# Antibody mutations at the interface with a DUF2958 domain-containing protein

The target is a DUF2958 domain-containing protein.

Target sequence: MQLITDEIRRQLPPLYTTENTSDPVAWVKYFTPDSSWTWYAAEFDGQDTFFGLVQGLEEELGYFSLAELQQARGPSGLPIERDLHFQPTPLSQLRQRIRT

Starting Fv, numbered sequentially along each chain: VH: EVQLQESGPSLVKPSQTLSLTCSVTGDSIRRRNWSWIRKFPGNKLEYMGYISFNGKTYYHPSLKSRISITRDTSKNQYYLQLNSVTTEDTATYYCASNFMRVWGAGTTVTVSS VL: DIVLTQSPATLSVTPGDSVSLSCRASQSVDFFLHWYQQKSHESPRLLIKYAAASLSGIPSRFSGSGSGTDFTLSINSVETEDFGMYFCQQSGASPRTFGGGTKLEIK

Folding the sequences together gives this model.
Amino acid sequence: MQLITDEIRRQLPPLYTTENTSDPVAWVKYFTPDSSWTWYAAEFDGQDTFFGLVQGLEEELGYFSLAELQQARGPSGLPIERDLHFQPTPLSQLRQRIRT
Amino acid sequence: EVQLQESGPSLVKPSQTLSLTCSVTGDSIRRRNWSWIRKFPGNKLEYMGYISFNGKTYYHPSLKSRISITRDTSKNQYYLQLNSVTTEDTATYYCASNFMRVWGAGTTVTVSS
Amino acid sequence: DIVLTQSPATLSVTPGDSVSLSCRASQSVDFFLHWYQQKSHESPRLLIKYAAASLSGIPSRFSGSGSGTDFTLSINSVETEDFGMYFCQQSGASPRTFGGGTKLEIK
Repeated sequence: MQLITDEIRRQLPPLYTTENTSDPVAWVKYFTPDSSWTWYAAEFDGQDTFFGLVQGLEEELGYFSLAELQQARGPSGLPIERDLHFQPTPLSQLRQRIRT
Repeated sequence: EVQLQESGPSLVKPSQTLSLTCSVTGDSIRRRNWSWIRKFPGNKLEYMGYISFNGKTYYHPSLKSRISITRDTSKNQYYLQLNSVTTEDTATYYCASNFMRVWGAGTTVTVSS
Repeated sequence: DIVLTQSPATLSVTPGDSVSLSCRASQSVDFFLHWYQQKSHESPRLLIKYAAASLSGIPSRFSGSGSGTDFTLSINSVETEDFGMYFCQQSGASPRTFGGGTKLEIK
């Protein structure tokens, strides 16, 4: 499965575009089919670097790599997938999904 | 490119409070989670905790009663405070970016009389 | 806490040798196992993320494998600059923990 398409490249604004936005929008969701981690991308540099929200061990905002996600394989050997049904969603609505 | 630099005293007396600063350049501290890690003599590494992009903190359970991580977004700095130190807190202290991808150079702190 | 056990504790090799470093977790961390190198008087350097993901700027002689509880860092044809400490680190469960390290030293 492709994690990045021409449509997604057009949708994702460049890095730092949402720096002064109170509630950036995530345009893309990546997830582990055989684990519990999720990456929501709000910005992309066109090549490798996303800025966004990662929900895994804890909730972390920051930068993550397309190439690293493409190479990752879970315990059953499954690659990271793109959620084809994900609708653009403000990050504030996504932060409430982590419970500890 | 983000860069981190630790600063603070190299010598602290037992029972005092250890205070360190991490100065960040190349990105706003508001855009990431930021961590503190320490390395003891003998090469044992301990993840101490983080301050999140929205100011929420996580602390390692063994340190919870003594540790505080704070930030000043106007100075682009975040801070470690460790109360009531003993000689067992002697270590090299590192600050690090989200996911421990980029580390500072580290600062060695000795706790001694 | 998840305990990461690294073996061997010390590995003495000649430049040009190929080596494997082991990291075993006390319970599954899926693929959330990362490798760092630390040379004397330097900060740790991320080598491998997500068990096996290659990183920009890291020599291709470094590779990782494994999932769940058993992980390996491989160095194909060790170079003189590779001597130092190697740590594994897990982010599959809280708190994040590190292995005790493997020292790679010249024979």

All structures and binding changes described here come from computational prediction, not from experiment.

## CDR-L3 and the CDR-H3 contact with the target backbone

With VL S91D, computed binding goes up. The CDR-L3 serine only grazes target Trp37 and Leu57, whereas the aspartate rests against Trp37. Nearby, VL Tyr50 also reaches Trp37, VL Phe32 meets target Ser35, and VL Phe31 meets target Pro75. A closer fit around the tryptophan may outweigh the contacts lost at target Glu68 and Gln71. This variant becomes the template, the design on which further mutations are made.

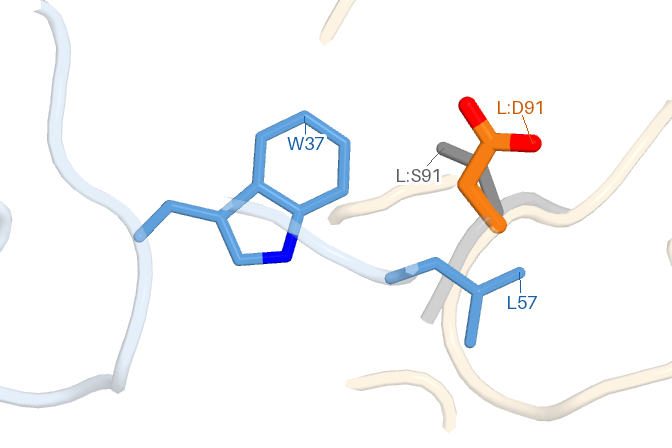
VL S91D beside target Trp37 and Leu57, with the old side chain in gray, the new one in orange and target residues in blue. Only one of the repeated predictions is pictured each time, with dashes for its possible hydrogen bonds; the discussion ignores those that don't recur across predictions.

VH N98Q is predicted to bind worse. Both amides lie against target Gly62 and hydrogen-bond to the backbone of Tyr63. However, the neighboring VH Phe99 loses its backbone hydrogen bond to target Glu60, and VL Tyr50 loses its bond to target Trp39. The extra methylene may be accommodated at the expense of the surrounding fit, and Asn98 stays.

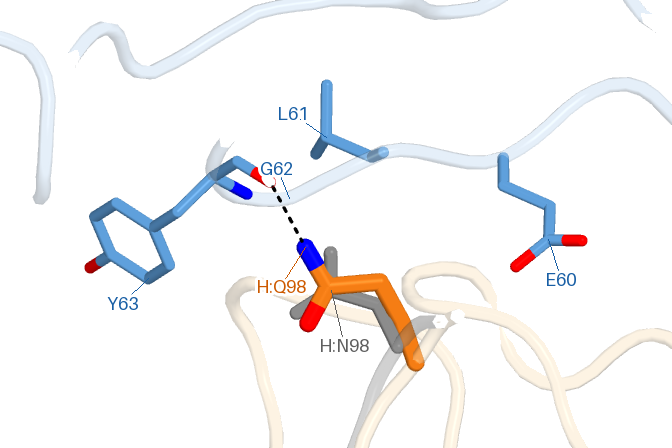
VH N98Q with target Glu60, Leu61, Gly62 and Tyr63.

VL S94T leaves computed binding about the same. Serine and threonine both sit at the margin of target Leu57 and Glu58, so the added methyl group appears to have little to engage. The template is unchanged.

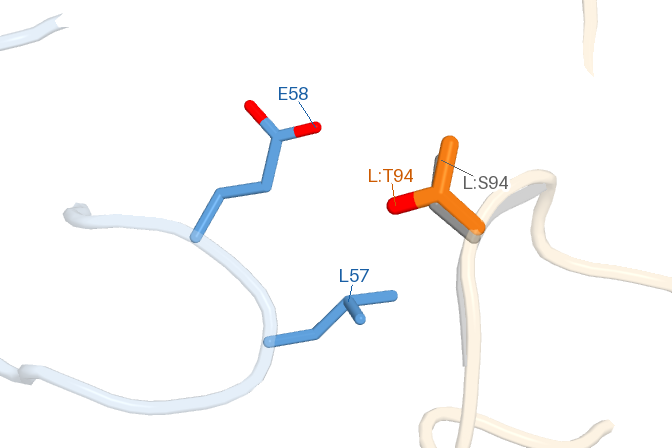
VL S94T near target Leu57 and Glu58.

## VH along the target strand from Glu59 to Tyr63

The predicted effect of VH N33M is negative. This CDR-H1 asparagine hydrogen-bonds to the backbone of target Glu59, lies against Glu60, and pairs backbone to backbone with Leu61. Methionine keeps only the Glu60 contact, and the salt bridge from VL Arg96 to Glu60 also disappears. A hydrophobic side chain cannot replace the amide's hydrogen bonding, which probably helps align the loop with the strand. Asn33 is retained.

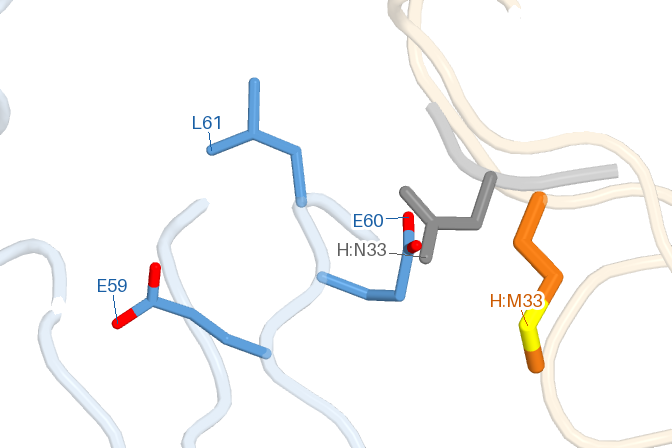
VH N33M against target Glu59, Glu60 and Leu61.

For VH N98Y, computed binding goes down sharply. Tyrosine gives up the asparagine's contact with target Gly62 and its bond to the Tyr63 backbone, and finds no stable partner instead. As with glutamine, the backbone bond from VH Phe99 to target Glu60 is lost. Together, these variants suggest that position 98 has little room for anything larger than asparagine, which remains in the template.

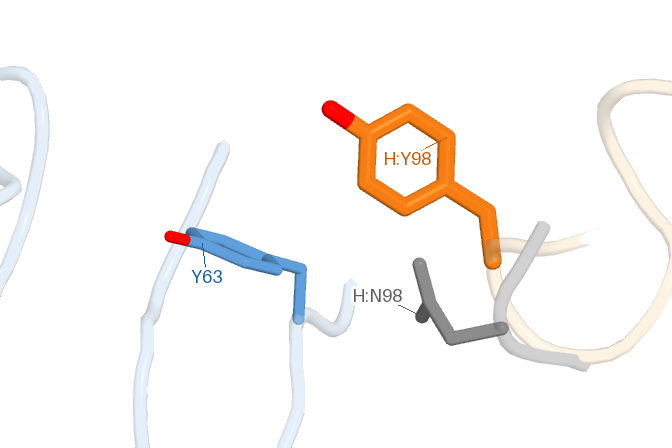
VH N98Y near target Tyr63, with the old binder superimposed on the new pose.

VH D27E makes no appreciable difference to predicted binding. The CDR-H1 aspartate touches target Tyr63 and hydrogen-bonds to it, while the longer glutamate only brushes it. That bond therefore seems to contribute little, and the mutation is not adopted.

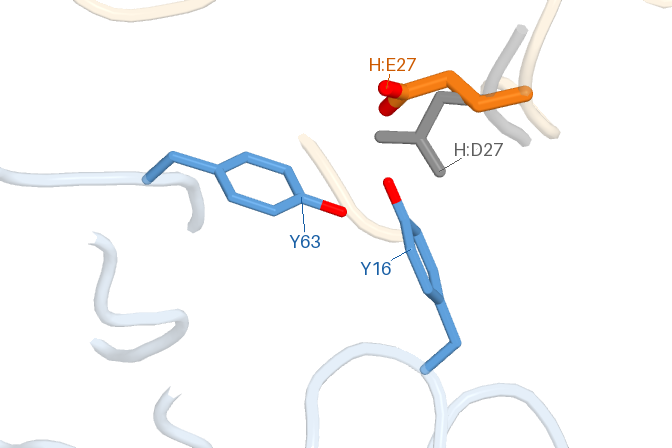
VH D27E with target Tyr16 and Tyr63.

## CDR-L1 around target Ser35 and Trp37

VL F32W is predicted to bind worse. The phenylalanine in CDR-L1 lies against target Ser35 and Trp37. Tryptophan keeps the Trp37 contact, extends to target Thr32 and Trp39, and hydrogen-bonds to Ser35. These broader contacts do not explain the decline, although the larger ring may be harder to accommodate. The template keeps Phe32.

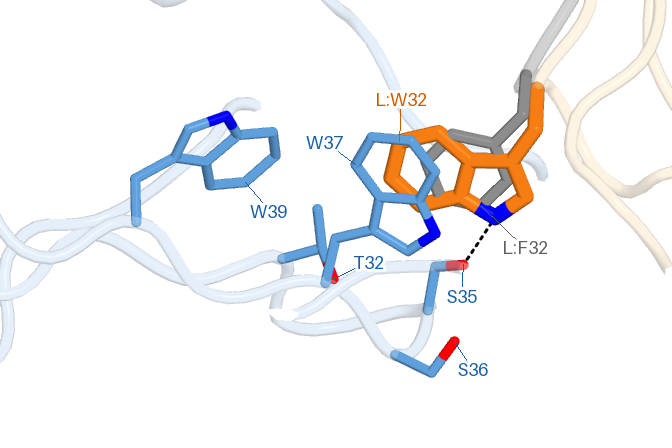
VL F32W among target Thr32, Ser35, Ser36, Trp37 and Trp39.

Computed binding also goes down with VL D30Y. Aspartate and tyrosine both touch target Pro75, but only aspartate hydrogen-bonds to target Ser35. The short carboxylate side chain seems better placed to accept a bond from this loop serine, and it stays.

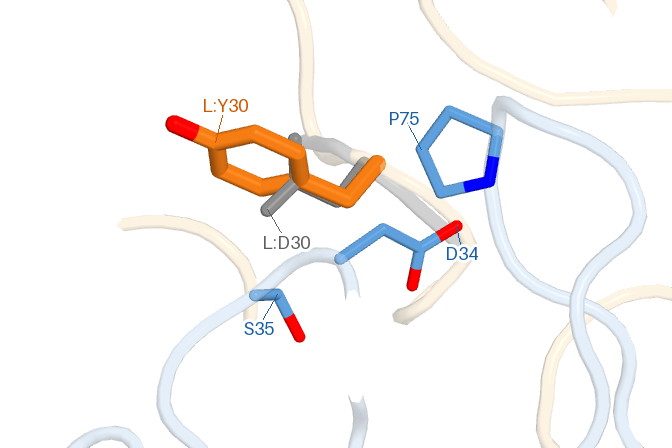
VL D30Y beside target Asp34, Ser35 and Pro75.

## CDR-H2 and CDR-H3 around target Glu60

VH F53Y + VH F99K has a negative predicted effect. In CDR-H2, Tyr53 preserves the phenylalanine's contacts with target Leu53 and Leu61, adds Glu60, and turns the Arg95 contact into a hydrogen bond. In CDR-H3, Lys99 forms a salt bridge with target Glu60 but lacks Phe99's backbone bond to that residue and its contact with Val54.

VH Asn98 also turns toward Glu60, leaving target Gly62 and the Tyr63 backbone. That loss may offset the new polar contacts, but the two mutations cannot be judged separately. Neither is kept.

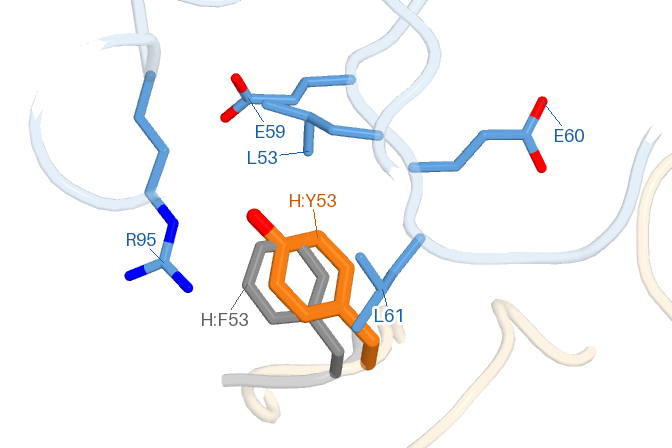
The VH F53Y mutation with target Leu53, Glu59, Glu60, Leu61 and Arg95.

The pair VH F99M + VL D91S is predicted to bind worse. Methionine keeps the phenylalanine's contacts with target Val54 and Glu60 but not its backbone hydrogen bond, and VH Asn98 again trades Gly62 and Tyr63 for Glu60. The reversion to VL Ser91 loosens the contact with target Trp37, and VL Phe32 leaves target Ser35. Undoing the earlier gain could account for the decline, so the methionine's own effect is uncertain. The template stands.

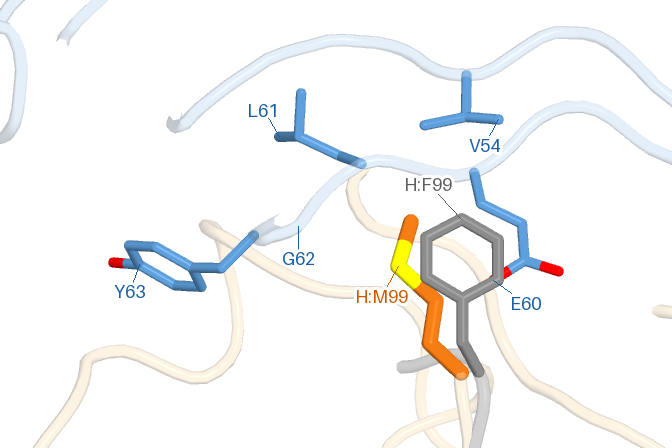
The VH F99M mutation with target Val54 and the strand from Glu60 to Tyr63.

## CDR-L1 between target Trp37 and the Ala72 to Pro75 loop

VL F31L is predicted to bind better. Phenylalanine spreads across target Thr32, Ala72, Arg73, Gly74 and Pro75, while leucine touches just Arg73 and Gly74. VL Asp30 settles against target Ser35, and VL Arg96 loses its salt bridge to target Glu58. The contacts alone do not account for the gain, though a smaller hydrophobic side chain may sit more easily against this loop. Leu31 enters the template.

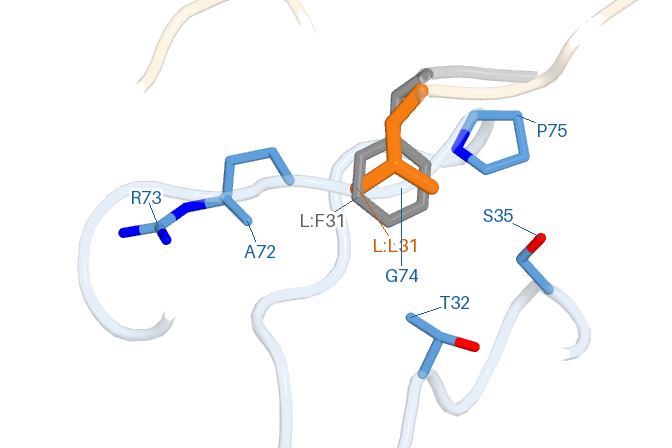
VL F31L with target Thr32, Ser35 and the loop from Ala72 to Pro75.

With VL F32S, computed binding goes down. Serine hydrogen-bonds to target Trp37 but gives up the ring's close contact with Trp37 and Ser35. VL Tyr50 also loses touch with Trp37, and VL Leu31 shifts from target Gly74 to Thr32. Because both a larger and a smaller residue are predicted to bind worse, phenylalanine appears well sized for this aromatic patch, and it remains.

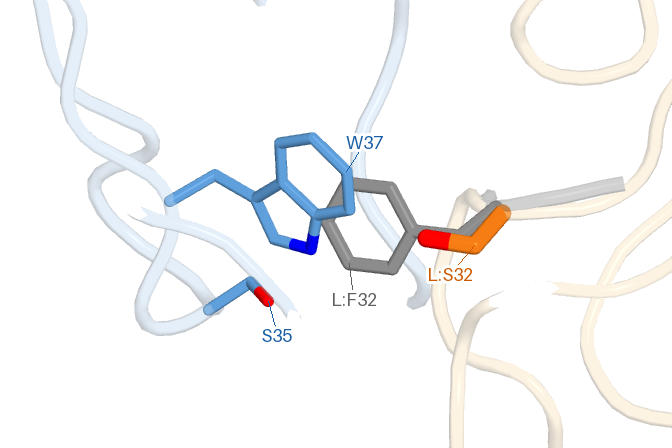
VL F32S beside target Ser35 and Trp37.

## CDR-H3 and CDR-H1 near target Glu68 and Tyr63

The predicted effect of VH R101Y is neutral. The CDR-H3 arginine forms a salt bridge with Glu68 on the target helix, whereas tyrosine lies against that glutamate and hydrogen-bonds to it. VH Tyr58 also gains a contact with target Glu58. The new interactions seem to compensate for the lost charge pair, and the template keeps arginine.

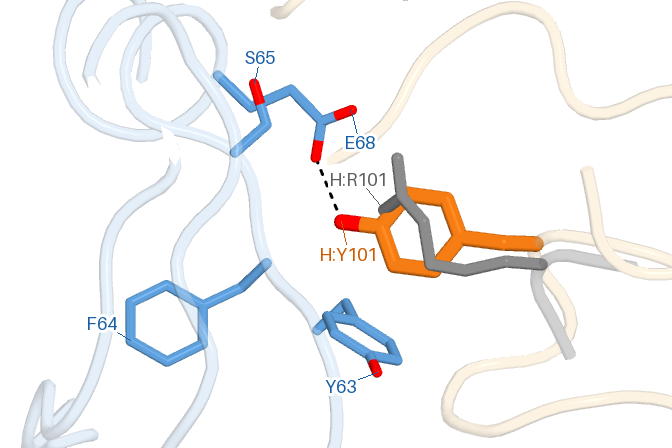
VH R101Y with target Tyr63, Phe64, Ser65 and Glu68.

For VH R32Q + VH F99N, computed binding goes up. Gln32 keeps the arginine's contact with target Tyr63 and adds Gly62. Asn99 gives up the phenylalanine's contacts with target Val54 and Glu60 and hydrogen-bonds to the Tyr63 backbone. VH Asn98 moves from Gly62 and Tyr63 to bond with Glu60. Elsewhere, VH Phe53 reaches Glu60 and VH Tyr50 loses a hydrogen bond to target Glu58.

Asn98 makes the same move in the Lys99 and Met99 variants, but here the new residues take over the sites it vacates. This may explain the different result, although neither mutation is tested alone. Both join the template.

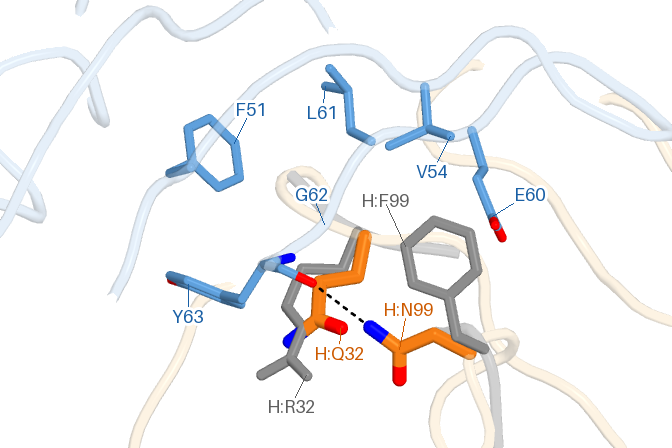
VH R32Q + VH F99N with target Phe51, Val54 and the strand from Glu60 to Tyr63.

VH R31Y is predicted to bind much worse. The CDR-H1 arginine lies against target Tyr16, Glu19 and Phe51, forms a salt bridge with Glu43, and hydrogen-bonds to Tyr63. Tyrosine still touches Glu19 and Phe51 and bonds to the Glu19 backbone, but it loses Tyr16, Glu43 and Tyr63. VH Asp27 and Gln32 also lose contacts with the target strand. This site seems to need a long, positively charged side chain that can pass the aromatic rings and pair with the glutamate. Arg31 stays.

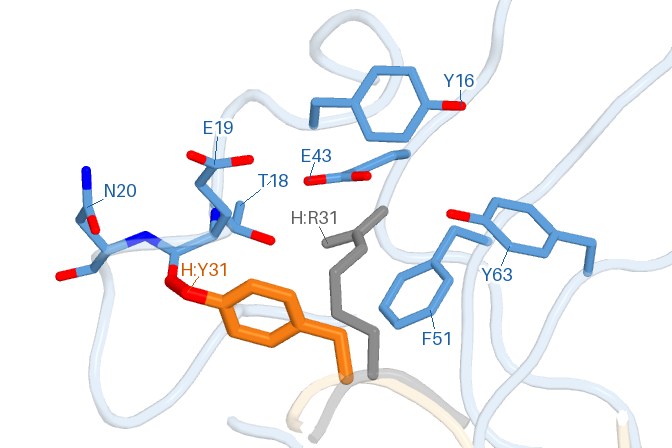
VH R31Y among target Tyr16, Glu19, Glu43, Phe51 and Tyr63.

## CDR-L2 and CDR-H3 at the target helix

Computed binding is essentially unchanged by VL S54E. Serine and glutamate at this CDR-L2 position both hydrogen-bond to target Gln71 through their own backbone, which likely explains why the side chain matters little. VL Lys49 gains a contact with target Glu68, while VL Leu31 loses one with target Gly74. The mutation is not carried forward.

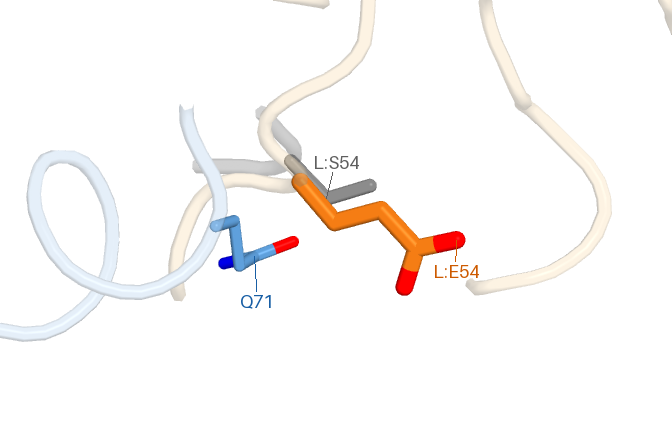
VL S54E beside target Gln71.

VH R101Y, now made on the template containing VH Gln32 and Asn99, again has a neutral predicted effect. Tyrosine replaces the salt bridge to target Glu68 with a hydrogen bond and close contact, and VL Lys49 also reaches Glu68. That glutamate appears to accept either a charged or a neutral donor. Arg101 is retained.

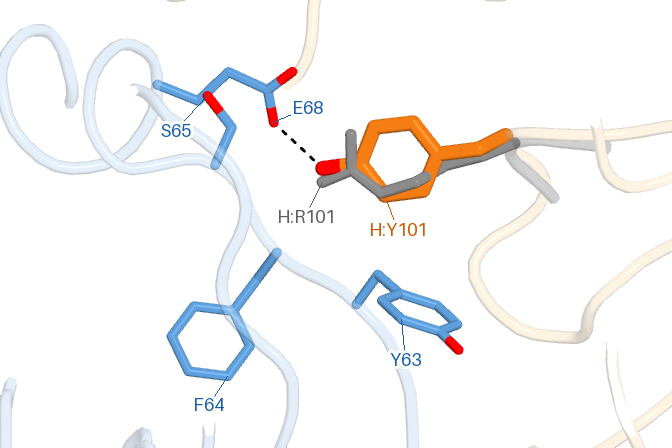
VH R101Y in the updated template, with target Tyr63, Phe64, Ser65 and Glu68.

## The resulting design and the target's preferences

The best design carries VH R32Q + VH F99N + VL F31L + VL S91D. It is predicted to bind far better than the starting antibody, and its interface is modelled with confidence.

Final sequence: VH: EVQLQESGPSLVKPSQTLSLTCSVTGDSIRRQNWSWIRKFPGNKLEYMGYISFNGKTYYHPSLKSRISITRDTSKNQYYLQLNSVTTEDTATYYCASNNMRVWGAGTTVTVSS VL: DIVLTQSPATLSVTPGDSVSLSCRASQSVDLFLHWYQQKSHESPRLLIKYAAASLSGIPSRFSGSGSGTDFTLSINSVETEDFGMYFCQQDGASPRTFGGGTKLEIK

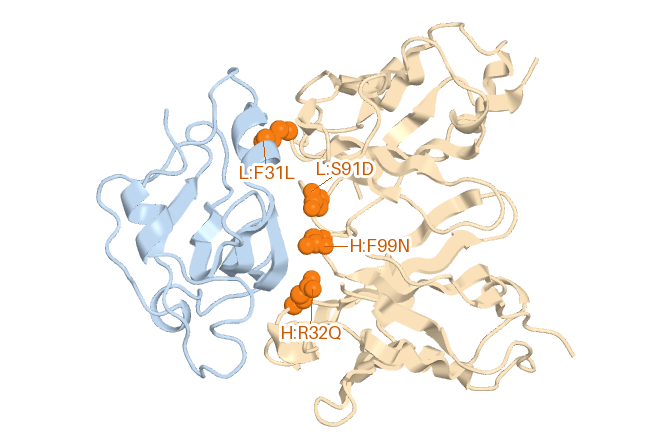
The whole final complex, with the target in pale blue, the binder in pale orange and side chains that differ from the start as orange spheres.

On VH, the predictions favor arginine at position 31, paired with target Glu43 among Tyr16, Phe51 and Tyr63. Along the target strand from Glu59 to Tyr63, they favor amide side chains: VH Asn33 and Asn98, with Gln32 and Asn99 introduced together. VH Phe53 covers target Leu53 and Leu61 in the best design, although it is never varied alone.

On VL, the predictions favor aspartate at 91 and phenylalanine at 32 against target Trp37, with Tyr50 also contacting that patch. They favor aspartate at 30 for the bond to target Ser35, and leucine over phenylalanine at 31 beside target Arg73 and Gly74. VH positions 27 and 101 and VL positions 54 and 94 tolerate the substitutions tried, with no predicted gain.

The changes to avoid, according to the predictions, are above all tyrosine at VH 31 or 98, and also glutamine at VH 98, methionine at VH 33, tyrosine at VL 30, and tryptophan or serine at VL 32. Overall, the modelled interface favors well-placed hydrogen bonds, the charge pair with target Glu43 and moderately sized hydrophobic side chains over added aromatic bulk.